Interviewer: We start from this nanobody: QVQLVETGGGLVQPGGSLKLSCAASGSISLFTRLGWYRQAPGKQRELVATMTGGGSTKSEDSVKGRFTISRDNAKNTVYLQMNSLKPEDTAVYYCNAPLFVLTELDYWGQGTQVTVSS

Its target is a LysR family transcriptional regulator from a Theionarchaea archaeon, possibly a single domain: MKACCKIWLESYDGKFILGEGTAQLLHAIEEKGSLSEAARLREISYAHAWRKIREIEKNLGTKVVKRRRGGKSGGSSFLTGEGKALLEEYEQLKKSVEAALQV

The two are predicted to dock like this:
């Protein structure tokens, strides 16, 4: 049998911040350069994806996703420095837990 | 970017007191550590007091017994109560908050001046 885990980030007063579902949304935004394409890939509505992002931003007090204005092919969304750091923290913690389970 | 804004600095006589505030743009309950630092002219910035995300506090030896860090999560504000002020406490005081443990991303305020002189 193979051991598995779920991890998530909370504030120190117990508020949920980020789990695997939203981490995958952030990954999809970075990969696709588009919140609408990321939402489609995650099989959620654009509005639902945007609500997830806005809640994180409210808790952090800063933007996690920025919109880039451009031509038709260049209009896009991407992670801010804070968005990338949040995702990196989640992924590094996940990797550490997964490595411990392989013993 | 997370905003941190320090207020409450000023001119005070030796032996006096001030209370500094640091207002955050987001929830301060996210931060692994909250800290106050100071920088006197021509000197390196030095740690004054810290508070962990769990609420444990520590003041450095130079200010122990005189300065107390505290917070109000509902107001997203960190405080530094400074008592028995001395001329050597004259500095710009900064609040600082690293968001994560593994990823190096921390935020600094612009500082508030504290001047202790007769």
């Amino acid at each position: 049998m193979k051991a598995c885990c779920k991890i998530w980030l909370e504030s120190y007063d117990g508020k949920f911040i980020l789990g695997e579902g939203t981490a995958q949304l952030l990954h999809a935004i970075e990969e696709k350069g588009s919140l609408s394409e990321a939402a489609r890939l995650r099989e959620i509505s654009y509005a639902h994806a945007w609500r997830k992002i806005r809640e994180i931003e409210k808790n952090l007090g800063t933007k996690v996703v920025k919109r880039r204005r451009g031509g038709k092919s260049g209009g896009s969304s991407f992670l801010t420095g804070e968005g990338k750091a949040l995702l990196e923290e989640y992924e590094q913690l996940k990797k550490s837990v997964e490595a411990a389970l392989q013993v | 970017q997370v905003q941190l804004v320090e207020t409450g600095g000023g001119l005070v006589q030796p032996g006096g007191s001030l209370k500094l505030s640091c207002a955050a743009s987001g929830s301060i309950s996210l931060f692994t550590r909250l800290g106050w630092y100071r920088q006197a002219p021509g000197k390196q910035r030095e740690l004054v007091a810290t508070m962990t995300g769990g609420g444990s506090t520590k003041s450095e030896d130079s200010v122990k017994g005189r300065f107390t860090i505290s917070r109000d999560n509902a107001k997203n504000t960190v405080y530094l109560q400074m008592n028995s002020l001395k001329p050597e406490d004259t500095a710009v005081y900064y609040c600082n908050a690293p968001l994560f443990v593994l990823t190096e991303l921390d935020y600094w305020g612009q500082g508030t001046q504290v001047t202790v002189s007769s």

How does the nanobody sit?

Designer: Numbering sequentially along each chain, its CDR3 lies against a target helix. F100 rests on the target's A85, L86 and E89, and L102 on E89, Q92 and L93, while the backbone of residues 101 to 103 hydrogen-bonds to E89. CDR1 meets the target around Y12 and N59, and the framework reaches the target's G61 and T62. All structures and verdicts here come from computed predictions, with no affinity measured.

Interviewer: What does the first round, L102M+L105D in CDR3, do?

Designer: It is expected to hurt badly. L102 lies along the helix and L105 against the target's E82, but the variant has no reliable pose. Aspartate beside that glutamate may be repelled, though the mutations cannot be judged separately.

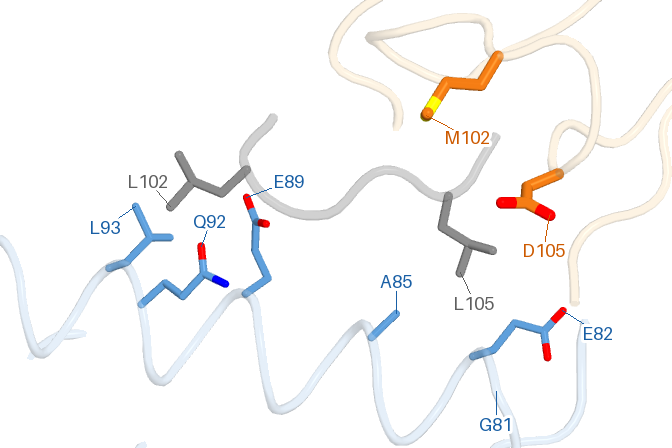
L102M+L105D overlaid on the earlier pose near target E82, E89, Q92 and L93, with old side chains gray, new ones orange and target residues blue. Only one of the repeated predictions is pictured each time, with dashes for its possible hydrogen bonds; the discussion ignores those that don't recur across predictions.

Interviewer: And S27Y+G54I, in CDR1 and CDR2?

Designer: That is a much poorer predicted binder. S27 shares a backbone hydrogen bond with the target's N59, and G54 grazes its Y12. With two bulky replacements the nanobody cannot be placed confidently, perhaps through crowding.

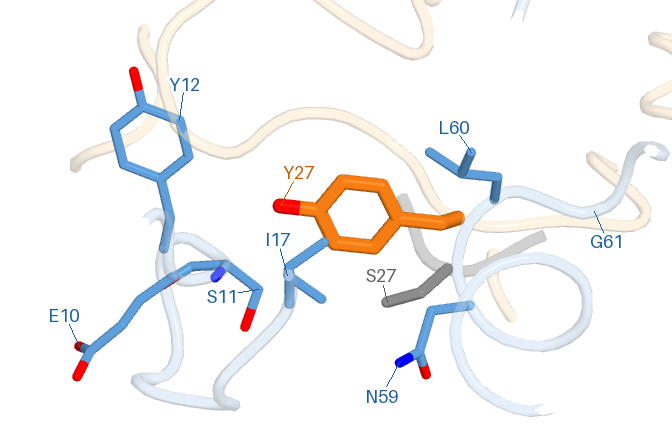
S27Y overlaid on the earlier pose near target Y12, N59 and L60.

Interviewer: What about L30E+F100H?

Designer: The predicted effect is strongly negative, and no dependable pose emerges. L30 nestles among the target's S11, I17, N59 and L60, while F100 covers its A85 and L86. Polar replacements probably suit these partly greasy patches poorly.

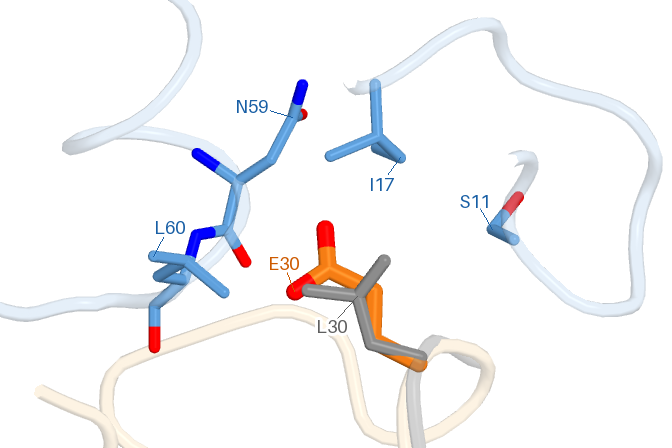
L30E overlaid on the earlier pose near target S11, I17, N59 and L60.

Interviewer: How does S29Q+F100L fare?

Designer: It is expected to be a weaker binder. Q29 keeps the backbone bond to the target's Y12 but loses serine's hydrogen bond to D13. L100 touches the same helix residues as phenylalanine, possibly covering them less fully.

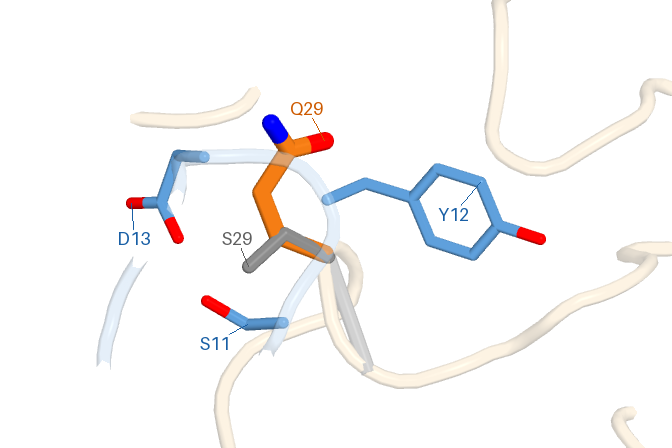
S29Q beside target S11, Y12 and D13.

Interviewer: And L30V+G54R?

Designer: This pair is expected to help, and it enters the working design. The shorter V30 keeps the target's N59 and L60 but gives up S11 and I17, and binder L99 leaves L60. R54 lies against the target's Y12, which glycine only brushed. A long side chain on that ring may outweigh the losses, but neither mutation is tested alone.

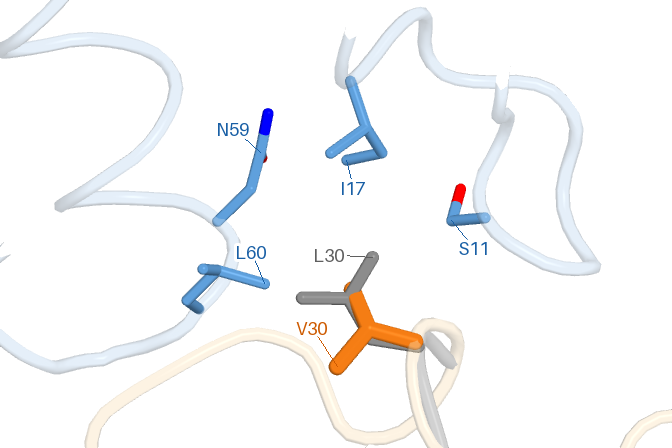
L30V beside target S11, I17, N59 and L60.

Interviewer: What comes of F31L+L102V?

Designer: A far weaker binder is expected, with no trustworthy pose. F31 only skims the target's Y12, so it may matter more for shaping CDR1. Valine may also fall short of the target's Q92 and L93, which L102 reaches.

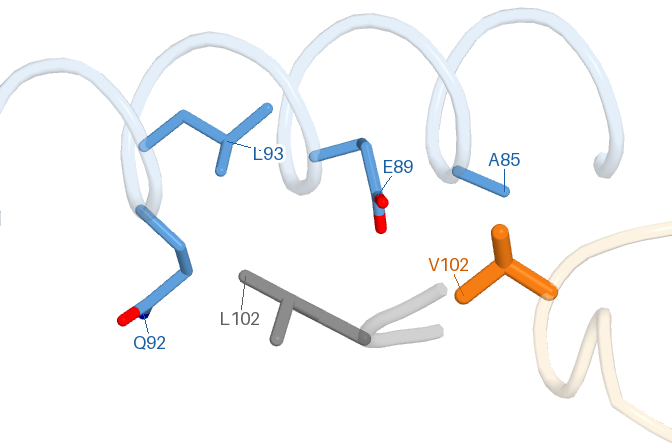
L102V overlaid on the earlier pose near target E89, Q92 and L93.

Interviewer: How about S27N+G53E?

Designer: The predicted effect is negative. N27 trades serine's backbone bond with the target's N59 for a hydrogen bond to D13, and E53 meets the target's Y12 more fully than glycine. Framework contacts with the target's G61 and T62 disappear, suggesting that this edge shifts.

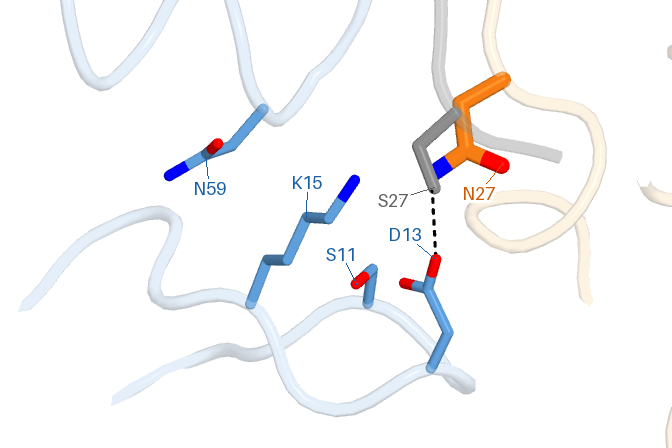
S27N beside target D13, K15 and N59.

Interviewer: And F100L+T103L, both in CDR3?

Designer: They are expected to hurt. L100 keeps phenylalanine's partners. L103 adds contact with the target's E88 but loses both the side-chain and backbone hydrogen bonds that threonine makes to E89, plausibly a poor trade.

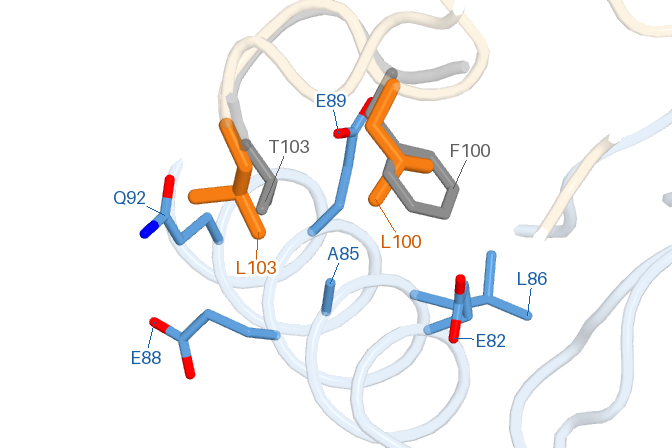
F100L+T103L beside target A85, L86, E88 and E89.

Interviewer: What does P98E+F100G give?

Designer: A poorer predicted binder. Position 98 has no lasting target contact either way. Without the ring, G100 leaves the target's A85 and L86 and hardly reaches E89. Binder S25 and S27 also lose their hydrogen bonds to the target.

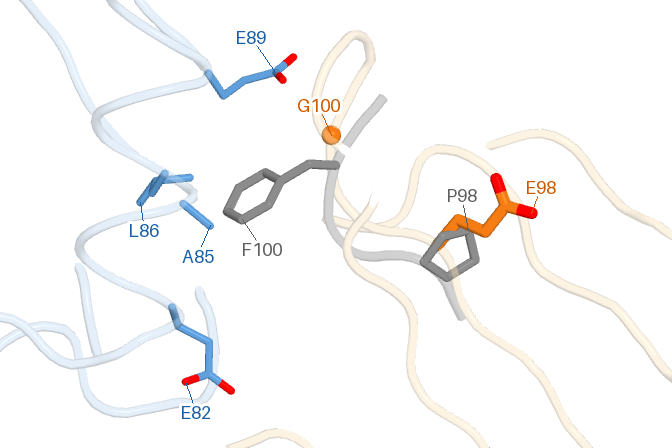
P98E+F100G with target A85, L86 and E89.

Interviewer: And the round with S29G+G53S?

Designer: Its predicted effect is negative. G29 retains the backbone bond to the target's Y12 but lets go of D13, while S53 settles against Y12. The framework loses its hold on the target's G61 and T62, which may contribute.

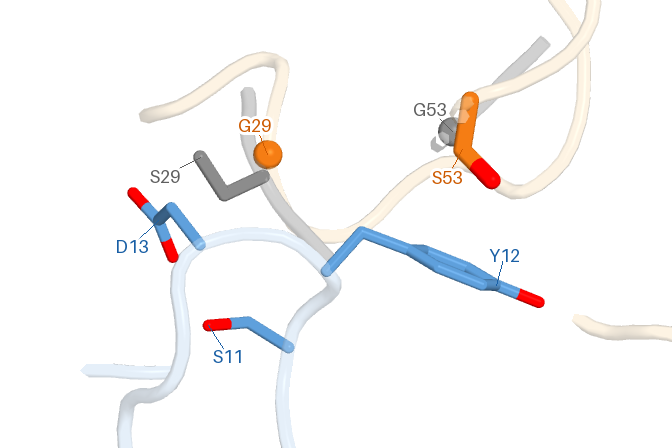
S29G+G53S beside target S11, Y12 and D13.

Interviewer: What about F31V+Y107K?

Designer: That is expected to be a much weaker binder, and its placement is uncertain. It removes the CDR1 ring near the target's Y12 and the CDR3 tyrosine that hydrogen-bonds to its E82. Lysine could in principle pair with that glutamate, but nothing here shows it doing so.

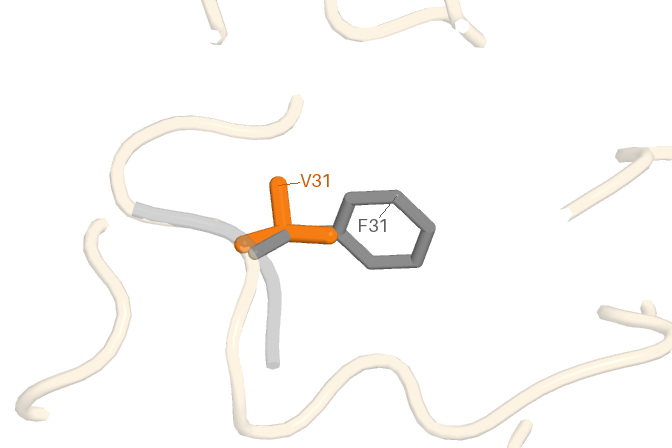
F31V overlaid on the earlier pose, with no target residue close enough to draw.

Interviewer: How does L102F+T103V do?

Designer: It is a better predicted binder, so both mutations join the working design. F102 keeps leucine's contacts with the target's E89, Q92 and L93. V103 gives up threonine's side-chain bond to E89 but adds contact with E88 and, unlike L103, preserves the backbone bond. Fuller nonpolar coverage of the helix may explain the gain. Elsewhere, L99 regains the target's L60, while V2 and S25 lose their target contacts.

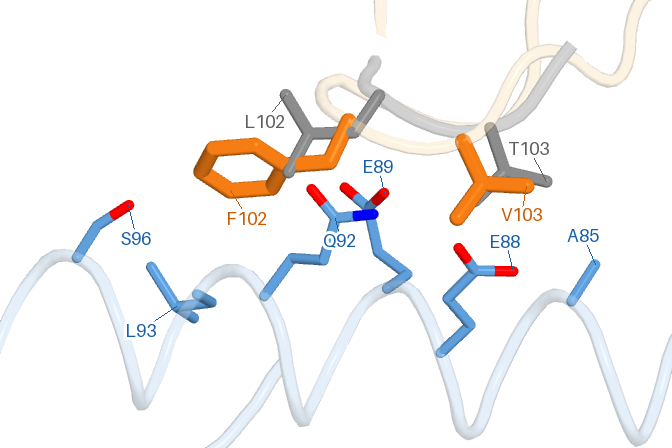
L102F+T103V beside target A85, E88, E89, Q92 and L93.

Interviewer: And F31P+V103A?

Designer: The predicted effect is sharply negative, leaving no credible pose. Proline may distort CDR1, and alanine offers less surface to the target's A85, E88 and E89 than valine. Either could be responsible.

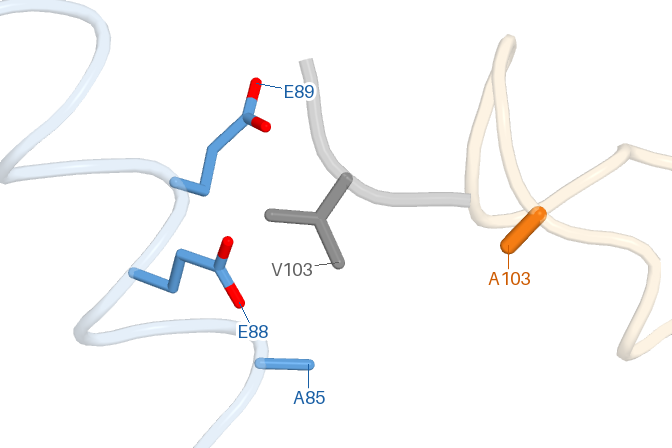
V103A overlaid on the earlier pose near target A85, E88 and E89.

Interviewer: What happens with T32E+R54I?

Designer: It is expected to hurt greatly. T32 lightly touches the target's Y12 and R54 leans on it, but the variant finds no clear placement. Branched isoleucine may fit that ring less well than flexible arginine, though the added negative charge could also matter.

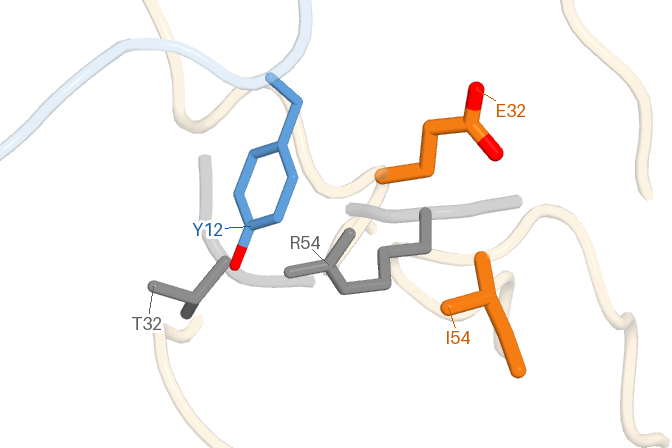
T32E+R54I overlaid on the earlier pose near target Y12.

Interviewer: And G53S+F100Y?

Designer: This is a far poorer predicted binder. Y100 keeps the ring's contacts and adds a hydrogen bond to the target's L86 backbone. S53 and T32 now rest on the target's Y12 in place of R54, and L105 leaves its E82. These contacts do not readily explain so large a drop.

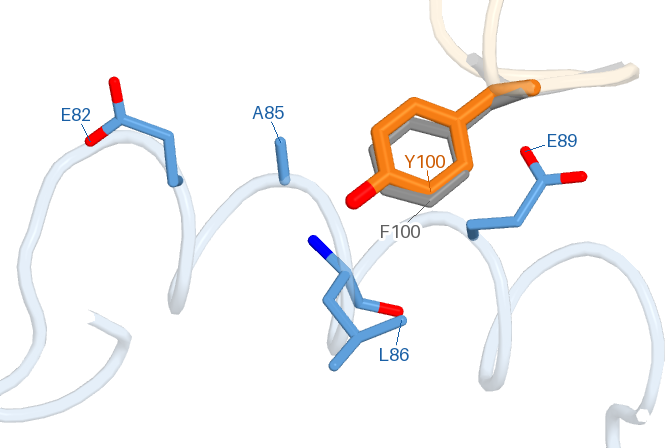
F100Y beside target E82, A85, L86 and E89.

Interviewer: What of F100L+F102R?

Designer: Weaker binding is expected. Both positions keep their helix partners, and R102 even adds a salt bridge to the target's E89. The contacts alone give no explanation, though losing two aromatic faces might.

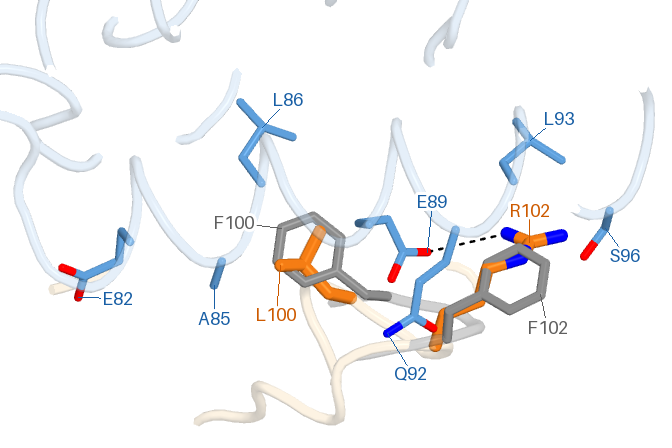
F100L+F102R beside target A85, L86, E89, Q92 and L93.

Interviewer: And F100G+F102R?

Designer: Here the predicted effect is strongly negative. G100 scarcely meets the helix, and R102 keeps only the backbone bond to the target's E89 and contact with Q92. Only position 100 differs from the previous round, which suggests that its side chain helps seat the loop.

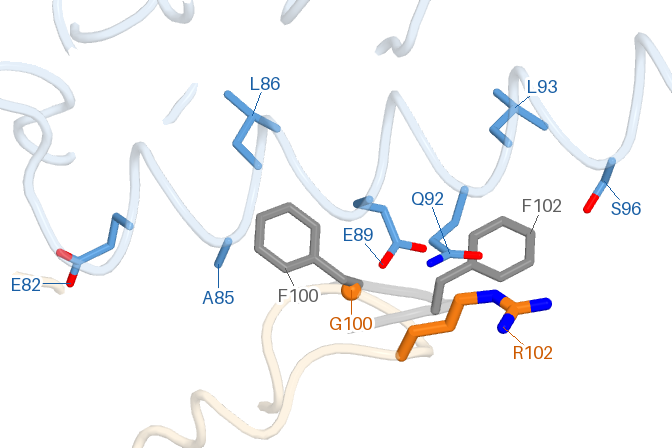
F100G+F102R with target A85, L86, E89, Q92 and L93.

Interviewer: How does S29G+P98G turn out?

Designer: It is expected to be a stronger binder and becomes the working design. G29 drops contact with the target's D13 but keeps the backbone bond to Y12, and position 98 still has no steady partner. V2 and S25 regain the target's T62 and G61. Added flexibility may let the loops settle, but S29G also appears in a poorer pair, so context seems to matter.

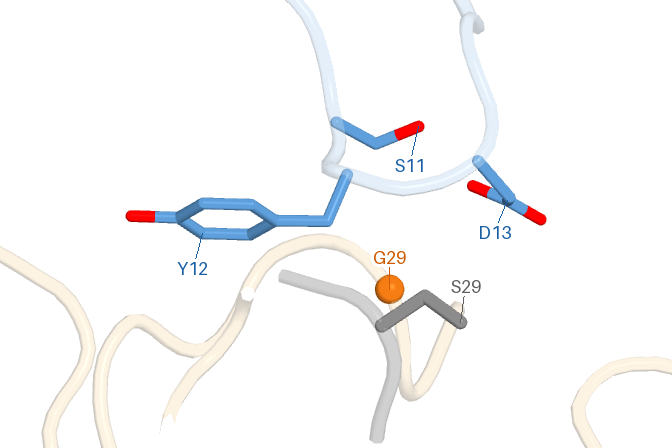
S29G beside target S11, Y12 and D13.

Interviewer: And S27K+Y107W?

Designer: That pair is expected to hurt. K27 loses serine's backbone bond to the target's N59 and merely brushes that region, while W107 loses tyrosine's hydrogen bond to the target's E82. V2 and S25 disengage again.

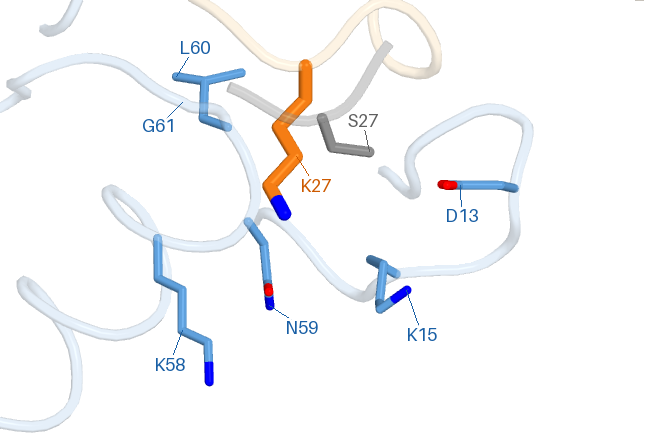
S27K beside target K58, N59, L60 and G61.

Interviewer: Which design is best overall?

Designer: The one carrying S29G+L30V+G54R+P98G+L102F+T103V. It is a far better predicted binder than the start, with a confidently modelled interface in which F102 also reaches the target's S96.

Its sequence is: QVQLVETGGGLVQPGGSLKLSCAASGSIGVFTRLGWYRQAPGKQRELVATMTGRGSTKSEDSVKGRFTISRDNAKNTVYLQMNSLKPEDTAVYYCNAGLFVFVELDYWGQGTQVTVSS

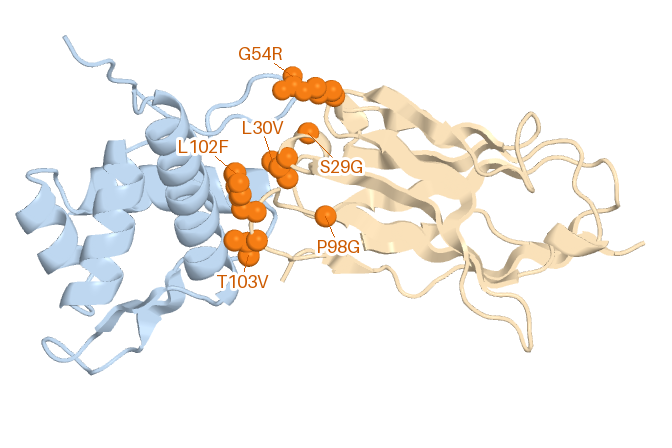
The whole final complex, target pale blue and binder pale orange, with side chains that differ from the start as orange spheres.

Interviewer: What does this target want from a binder?

Designer: The predictions favor a nonpolar CDR3 face on the target helix from A85 to S96: phenylalanines at 100 and 102, valine at 103, and backbone hydrogen bonds from 101 to 103 to the target's E89, with Y107 bonding to its E82. In CDR1 they favor small residues at 27 and 29, whose backbones bond to the target's N59 and Y12, and a compact hydrophobe at 30 against its L60. They also favor R54 on the target's Y12, and glycine at 98 together with G29.

They disfavor replacing binder S27, F31, G53, F100 or Y107, or placing isoleucine at 54, and an extra hydrogen bond or salt bridge does not ensure a predicted gain. Because the mutations come in pairs, these preferences at single positions remain inferences.